# Editing a minibinder against a SmpA / OmlA family protein

The target is a SmpA / OmlA family protein from Bradyrhizobium erythrophlei.

Target sequence: MVLACVPGNARATCGVTRASYAALQMLMAYSDVVKTLGCEGEHIFDRKDDPSMVSYEYMWDGAAPRSSVSLVFGNGKLMSMSQYNLD

Starting binder: EAYRADFNGGPFSIEKSELTRRLARAASGEALRSPSLRRLLERILARAGDEAYRLHLYFTIASVSPEDARRFLERQLRTVERAPD

Structure prediction before any mutation:
């Protein structure tokens, strides 16, 4: 029993900056995007109507108030990136 | 091959194959005909006011099913309604 070791408190909300967004490159794997942004995204929906490419939509909060990032991954690779109000 | 543009005050990028799929889906326009989704959209836009953001929302929901558009808009509503603590 490890009484003195408490895994870290929940970190403050991950917030994507304009700089971290600019570091993203098309066709990156989801795991590489998570490493670049520093946190997992929120899965929003899937598109499975084309069996040759299953697409996944993820969103992150931005660091700025009322900001966000939307990323789409097709067959595990970044296919679309857009942002709102990043600073 | 990707299409790139400045949109919403920063870079927007989309692979051409993904853009083609979105345009094909948008031809149906199903989500835009939903009164409840239109009310969600109006609530979001009342707070945001940004024309580029408005275009982003319209483009996104035009290319997806009504159920997916609802999940997307509800997530967006959390963004614009959440005050920083």
């Amino acid at each position: 029993m490890v009484l003195a070791c408490v895994p870290g408190n929940a970190r403050a909300t991950c917030g994507v900056t304009r700089a971290s967004y600019a570091a993203l490159q098309m066709l990156m794997a989801y795991s590489d995007v998570v490493k670049t942004l520093g946190c997992e995204g929120e899965h929003i929906f899937d598109r499975k109507d084309d069996p040759s490419m299953v697409s996944y939509e993820y969103m992150w909060d931005g660091a700025a108030p009322r900001s966000s990032v939307s990323l789409v991954f097709g067959n595990g690779k970044l296919m679309s990136m857009s942002q709102y109000n990043l600073d | 091959e990707a299409y790139r543009a400045d949109f919403n005050g920063g870079p927007f990028s989309i692979e051409k194959s993904e853009l083609t799929r979105r345009l094909a889906r948008a031809a149906s326009g199903e989500a835009l005909r939903s009164p409840s989704l239109r009310r969600l959209l109006e609530r979001i836009l009342a707070r945001a006011g940004d024309e580029a953001y408005r275009l982003h929302l319209y483009f996104t929901i035009a290319s997806v099913s009504p159920e997916d558009a609802r999940r997307f808009l509800e997530r967006q509503l959390r963004t614009v309604e959440r005050a920083p603590d």

All structures and binding effects here are a model's best guesses, not measurements.

## I14A/R47E

Binder Ile14 rests on target Ser80, while binder Arg47 only grazes target Arg66. Together, the edits give a worse predicted binder, so the starting design remains the best design so far. The model cannot place the mutant reliably. Alanine may leave a gap over Ser80, though either edit could be responsible.

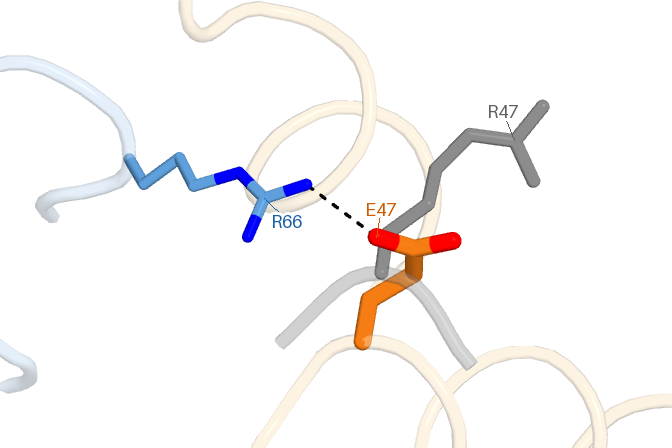
R47E near target Arg66, with the old side chain gray, the new one orange and target residues blue. In every panel, a dashed line is a polar contact in that particular model; the discussion ignores those that don't recur across predictions.

## F12L/E15R

Binder Phe12 lies against target Ser82. On the same strand, Glu15 touches target Met26, Leu27 and Met79, pairing backbones with the last. From what the model says, F12L/E15R likely diminishes binding. Both new residues keep these contacts, but binder Asn8 and Gly9 lose hydrogen bonds to target Gln83 and Arg18, which suggests a less secure neighboring loop.

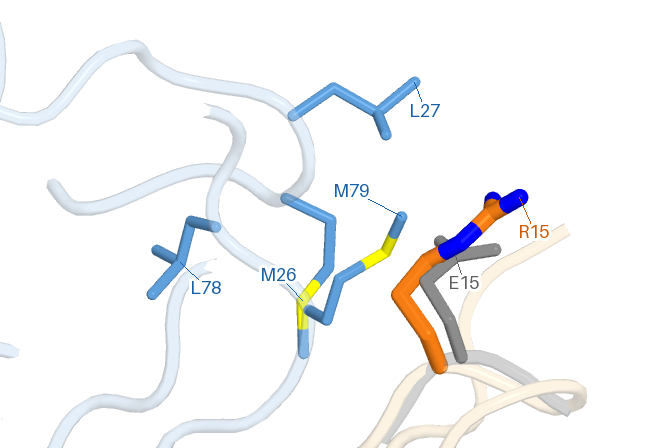
E15R beside target Met26, Leu27, Leu78 and Met79.

## F7I/P84L

Binder Phe7 brushes target Gln83, and Pro84, near the binder's end, meets target Pro65. For this mutant, predicted affinity declines, and no dependable pose emerges. Both edits stay hydrophobic, so the ring shapes may matter, perhaps for the binder's own structure.

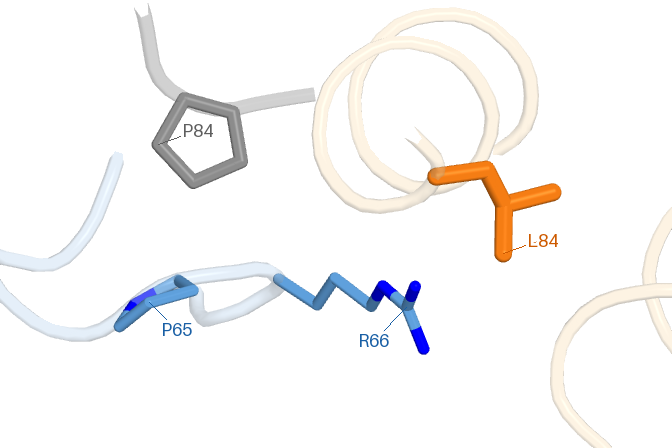
P84L near target Pro65 and Arg66, with the designs superimposed.

## E18S/V80L

Glu18, in the binder's first helix, leans on target Met79, and binder Val80 just reaches target Arg66. The computed affinity of E18S/V80L trails that of the best design so far. Its placement is uncertain; serine may be too short to cover Met79, or leucine may crowd its surroundings.

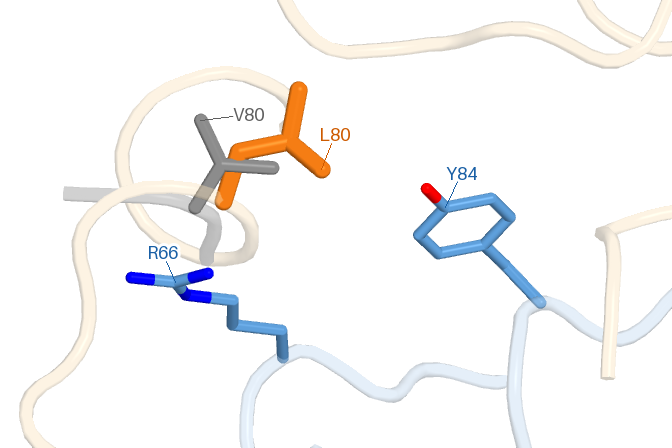
V80L near target Arg66 and Tyr84.

## N8S/R25E

Binder Asn8 hydrogen-bonds with target Gln83. Binder Arg25 forms a salt bridge with target Asp49 while lying against the like-charged target Arg47. The mutant's modelled grip loosens. The binder shifts, neither new residue holds a steady contact, and binder Gly9 and Pro11 let go of target Arg18 and Tyr21. Repulsion between glutamate and Asp49 could contribute.

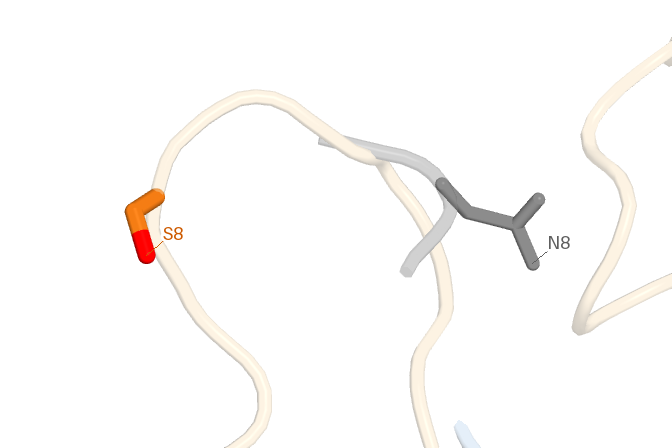
N8S with the designs superimposed and no target residue close enough to draw.

## Y53N/V64I

Binder Tyr53 packs against target Tyr84, and binder Val64 against target Phe45. The result is a worse binder by prediction, with no trustworthy pose. Asparagine cannot supply tyrosine's broad aromatic face, a plausible cost, although the larger isoleucine may also fit poorly.

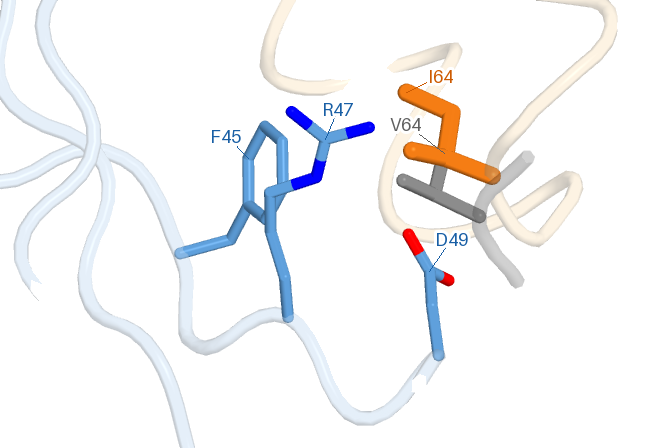
V64I beside target Phe45, Arg47 and Asp49.

## S63T/R78E

Binder Ser63 makes glancing contact with target Arg47, and binder Arg78 forms a salt bridge with target Glu42. The model suggests that S63T/R78E weakens binding, and it finds no convincing placement. The charge reversal is the likelier cause, since it would set one acid against another.

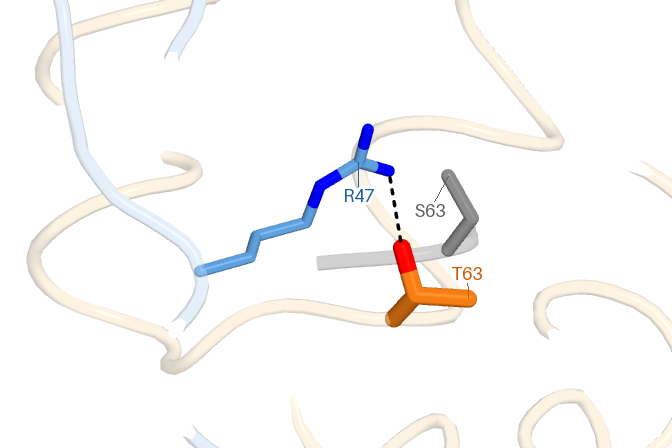
S63T near target Arg47.

## N8S/H56A

Binder Asn8, hydrogen-bonded to target Gln83, is now edited alongside His56, which skims target Ser70 and Ser82. Predicted affinity falls, and the pose is unresolved. Both mutants carrying N8S fare worse, hinting that serine cannot replace asparagine here, but neither tests it alone.

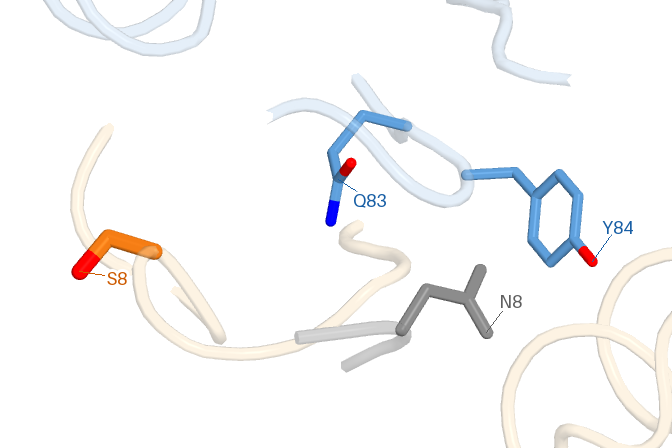
N8S near target Gln83 and Tyr84, with the designs superimposed.

## R25L/F72Y

Binder Arg25 pairs with target Asp49, while Phe72, in the binder's fourth helix, covers target Ile44 and Phe45. The expected affinity falls short of the best design so far. In a shifted pose, Leu25 has no lasting contact, and Tyr72 leaves Ile44 to touch target Phe45, Glu57 and Met59. Hydrogen bonds to target Arg18, Tyr21 and Gln83 disappear. Both replacements of Arg25 accompany a shift, suggesting that it helps position the binder.

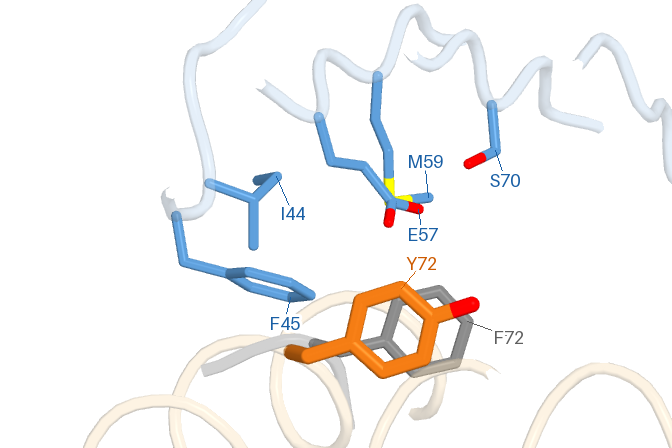
F72Y among target Ile44, Phe45, Glu57, Met59 and Ser70.

## E15I/E18D

Binder Glu15 and Glu18 both touch target Met79, and Glu15 also reaches target Met26 and Leu27. The predicted hold on the target slackens. The new residues keep the same partners, so contacts do not explain the decline. Aspartate's poorer fit to helices is one possibility.

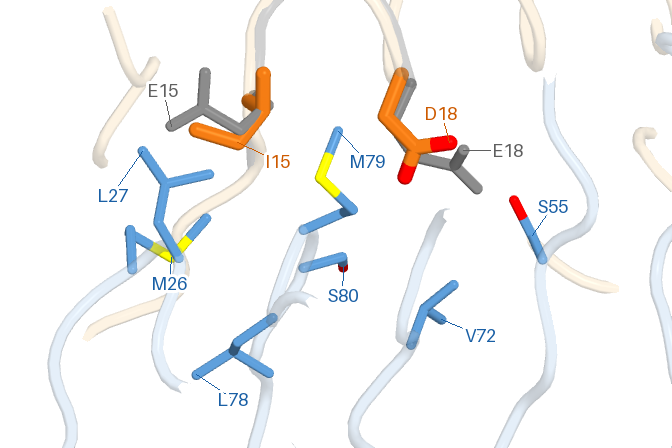
E15I and E18D with target Met26, Leu27, Ser55, Val72, Leu78, Met79 and Ser80.

## Y53L/T79H

Binder Tyr53 sits against target Tyr84, and binder Thr79 against target Arg66 and Ser67. This pair makes a far worse predicted binder, which the model cannot dock with confidence. Leucine may be a poor substitute for the aromatic ring, and histidine may be too bulky for threonine's place.

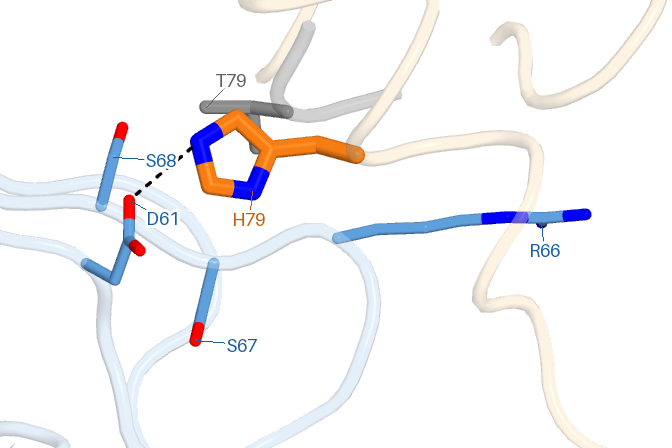
T79H beside target Asp61, Arg66, Ser67 and Ser68.

## F12Q/R22Y

Binder Phe12 rests on target Ser82. Binder Arg22 hydrogen-bonds to target Ser80, close to the positive target Arg47. According to the model, F12Q/R22Y likely reduces binding, and the pose is unclear. Any relief from charge repulsion is apparently outweighed, perhaps by losing the hydrogen bond or the phenyl ring.

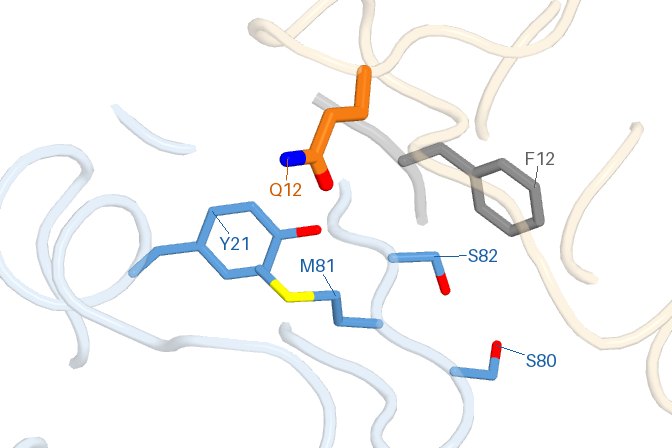
F12Q near target Tyr21, Ser80, Met81 and Ser82, with the designs superimposed.

## P11N/S13R

Binder Pro11 touches target Tyr21 and hydrogen-bonds to it through the backbone. Binder Ser13 contacts target Met26 and pairs backbones with target Met81. For this mutant, predicted affinity improves, making it the best design so far; both edits carry forward.

Arg13 keeps serine's contacts. Asn11 keeps the Tyr21 hydrogen bond and now packs against and pairs backbones with target Gln83, while binder Asn8 loses its backbone bond there. Proline lacks a backbone NH, so replacing it plausibly extends the strand pairing, although Arg13 may contribute too.

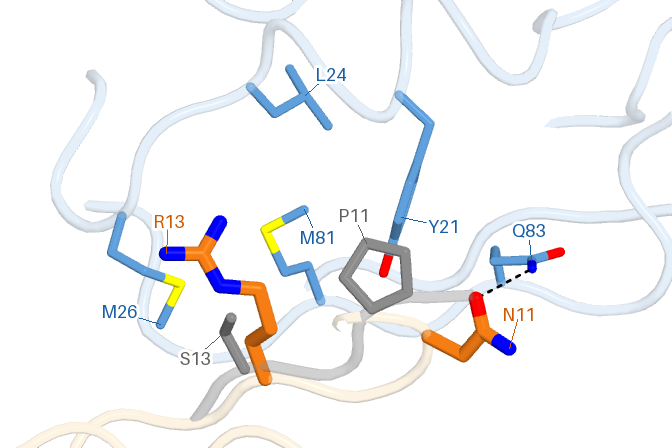
P11N and S13R with target Tyr21, Leu24, Met26, Met81 and Gln83.

## R47Q/T79K

In the updated design, binder Arg47 grazes target Tyr84, and binder Thr79 nestles against target Arg66, Ser67 and Ser68. The computed affinity lags far behind that of the best design so far, with no reliable pose. Lysine would bring positive charge near Arg66, and, like histidine earlier, may simply be too large. Neither was tested alone.

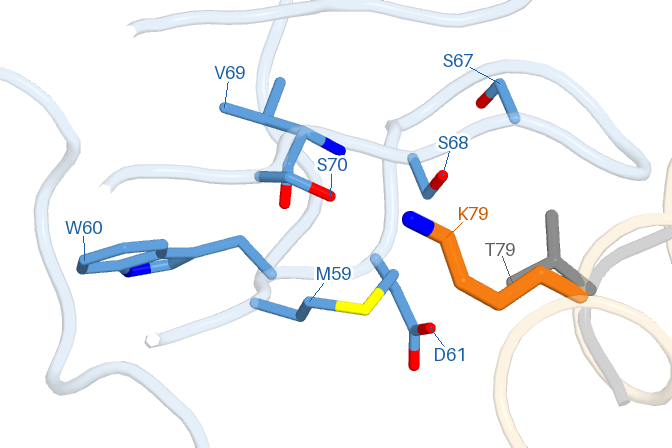
T79K near target Met59 to Asp61 and Ser67 to Ser70, with the designs superimposed.

## R22K/R75Q

Binder Arg22 hydrogen-bonds to target Ser80. Binder Arg75 forms salt bridges with target Glu42 and Asp61 while lying across target Ile44 and Met59. The modelled grip loosens greatly, and the placement becomes uncertain. Neutral glutamine cannot form those salt bridges, making it a stronger suspect than the charge-preserving lysine.

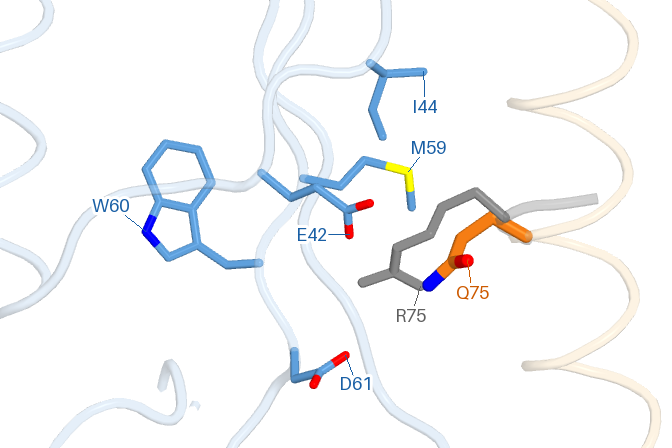
R75Q among target Glu42, Ile44, Met59, Trp60 and Asp61.

## G10I/R21K

The backbone of binder Gly10 hydrogen-bonds to target Tyr21. Binder Arg21 forms a salt bridge with target Asp50 and touches target Met53. The prediction is a far worse binder. Lys21 keeps the salt bridge but leaves Met53, and Ile10 loses the Tyr21 bond, merely brushing target Gln83. Binder Phe72 also trades target Phe45 for Met59. Branched isoleucine may disallow a backbone shape that glycine permits.

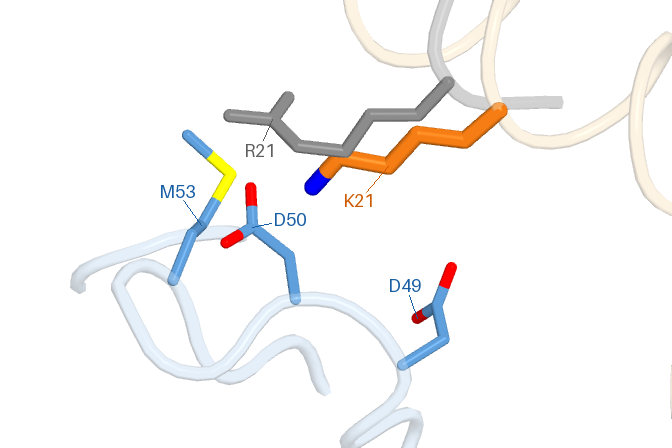
R21K beside target Asp49, Asp50 and Met53.

## F12W/P84R

Binder Phe12 now only lightly touches target Tyr21 and Ser80 to Ser82, while binder Pro84 meets target Pro65. The model indicates that F12W/P84R likely weakens binding greatly, and it settles on no clear pose. Tryptophan may overfill its space, or arginine may suit Pro65 poorly.

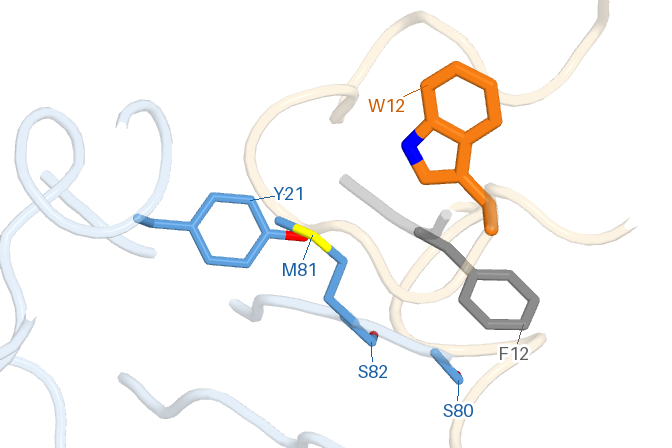
F12W near target Tyr21, Ser80, Met81 and Ser82, with the designs superimposed.

## R13Y/P84V

Binder Arg13 lies against target Met26 and Met81, pairing backbones with the latter, and binder Pro84 contacts target Pro65. Predicted affinity drops. Tyr13 and Val84 preserve these interactions, and binder Ala2 even gains contact with Met26, so the contacts offer no explanation.

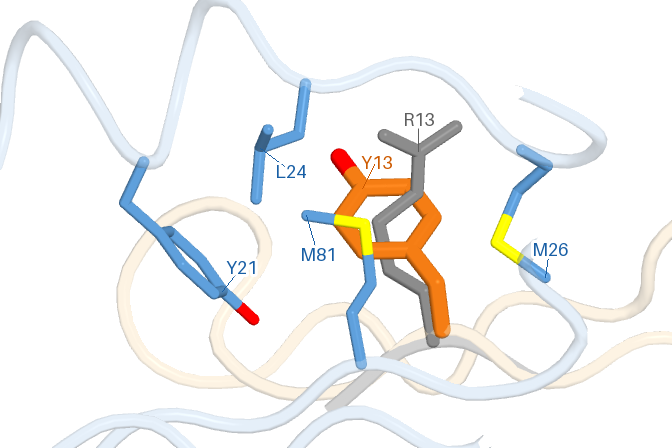
R13Y beside target Tyr21, Leu24, Met26 and Met81.

## N11S/E18Y

Binder Asn11 hydrogen-bonds to target Tyr21 and Gln83. Binder Glu18 touches target Met79 and, in this design, forms a salt bridge with target Arg47. The predicted affinity far exceeds that of the best design so far, and both edits are kept.

Tyr18 gives up the salt bridge but spreads over target Met53, Ser55, Val72 and Met79, hydrogen-bonding to Ser55. Ser11 retains the Gln83 pairing and switches its backbone bond from Tyr21 to target Ser82. Binder Gly9 now pairs backbones with target Asn85, while binder Arg25 loses its salt bridge to target Asp49. Better coverage of a hydrophobic patch and longer strand pairing could each explain the gain.

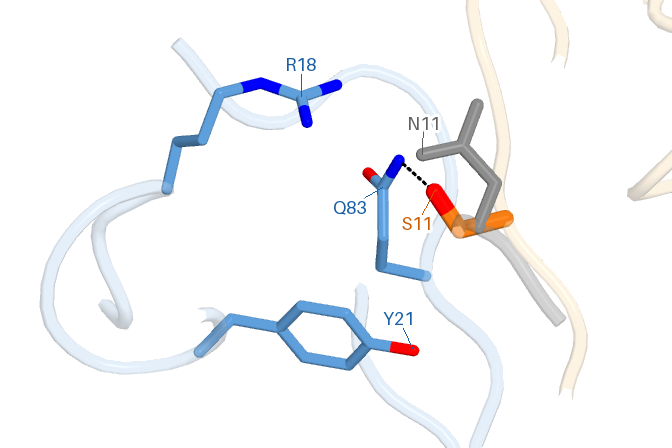
N11S near target Arg18, Tyr21 and Gln83.

## The resulting design

The best design overall carries P11S/S13R/E18Y. It is predicted to bind far better than the start, with a confidently modelled interface.

Final binder: EAYRADFNGGSFRIEKSYLTRRLARAASGEALRSPSLRRLLERILARAGDEAYRLHLYFTIASVSPEDARRFLERQLRTVERAPD

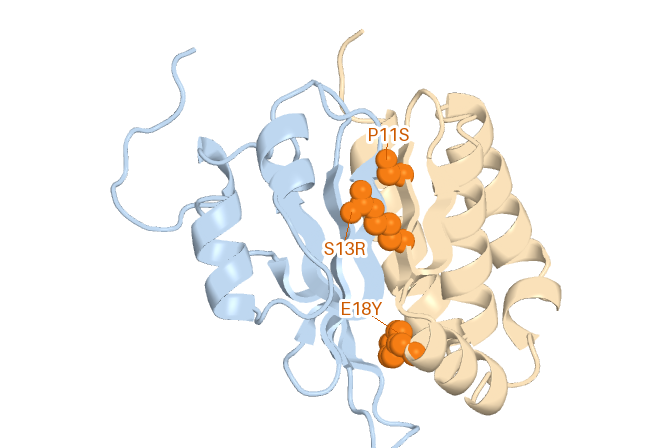
The whole complex, with the target pale blue, the binder pale orange and side chains that differ from the start as orange spheres.

## What this target wants

Because every mutant combines edits, individual preferences remain inferences. The predictions favor a binder that pairs with the target's exposed strand edge: binder Glu15, Arg13, Ser11 and Gly9 make backbone hydrogen bonds with target Met79, Met81, Gln83 and Asn85, respectively. Position 11 appears to need a small polar residue with a free backbone NH.

They also favor covering the target's hydrophobic surface with aromatic rings: binder Tyr18 over target Met53, Val72 and Met79, binder Tyr53 against target Tyr84, and binder Phe72 on target Phe45. Around that surface, arginines suit the target's acids. Binder Arg75 and Arg78 engage target Glu42, Arg75 also reaches target Asp61, and binder Arg21, Arg22 and Arg25 face the loop carrying target Asp49 and Asp50.

On the binder, the predictions argue against neutralizing or reversing these charges, shortening residue 18, or putting bulk at Gly10 or Thr79. Phe12 and Pro84 also seem best retained, since every mutant that replaces either is predicted to bind less well.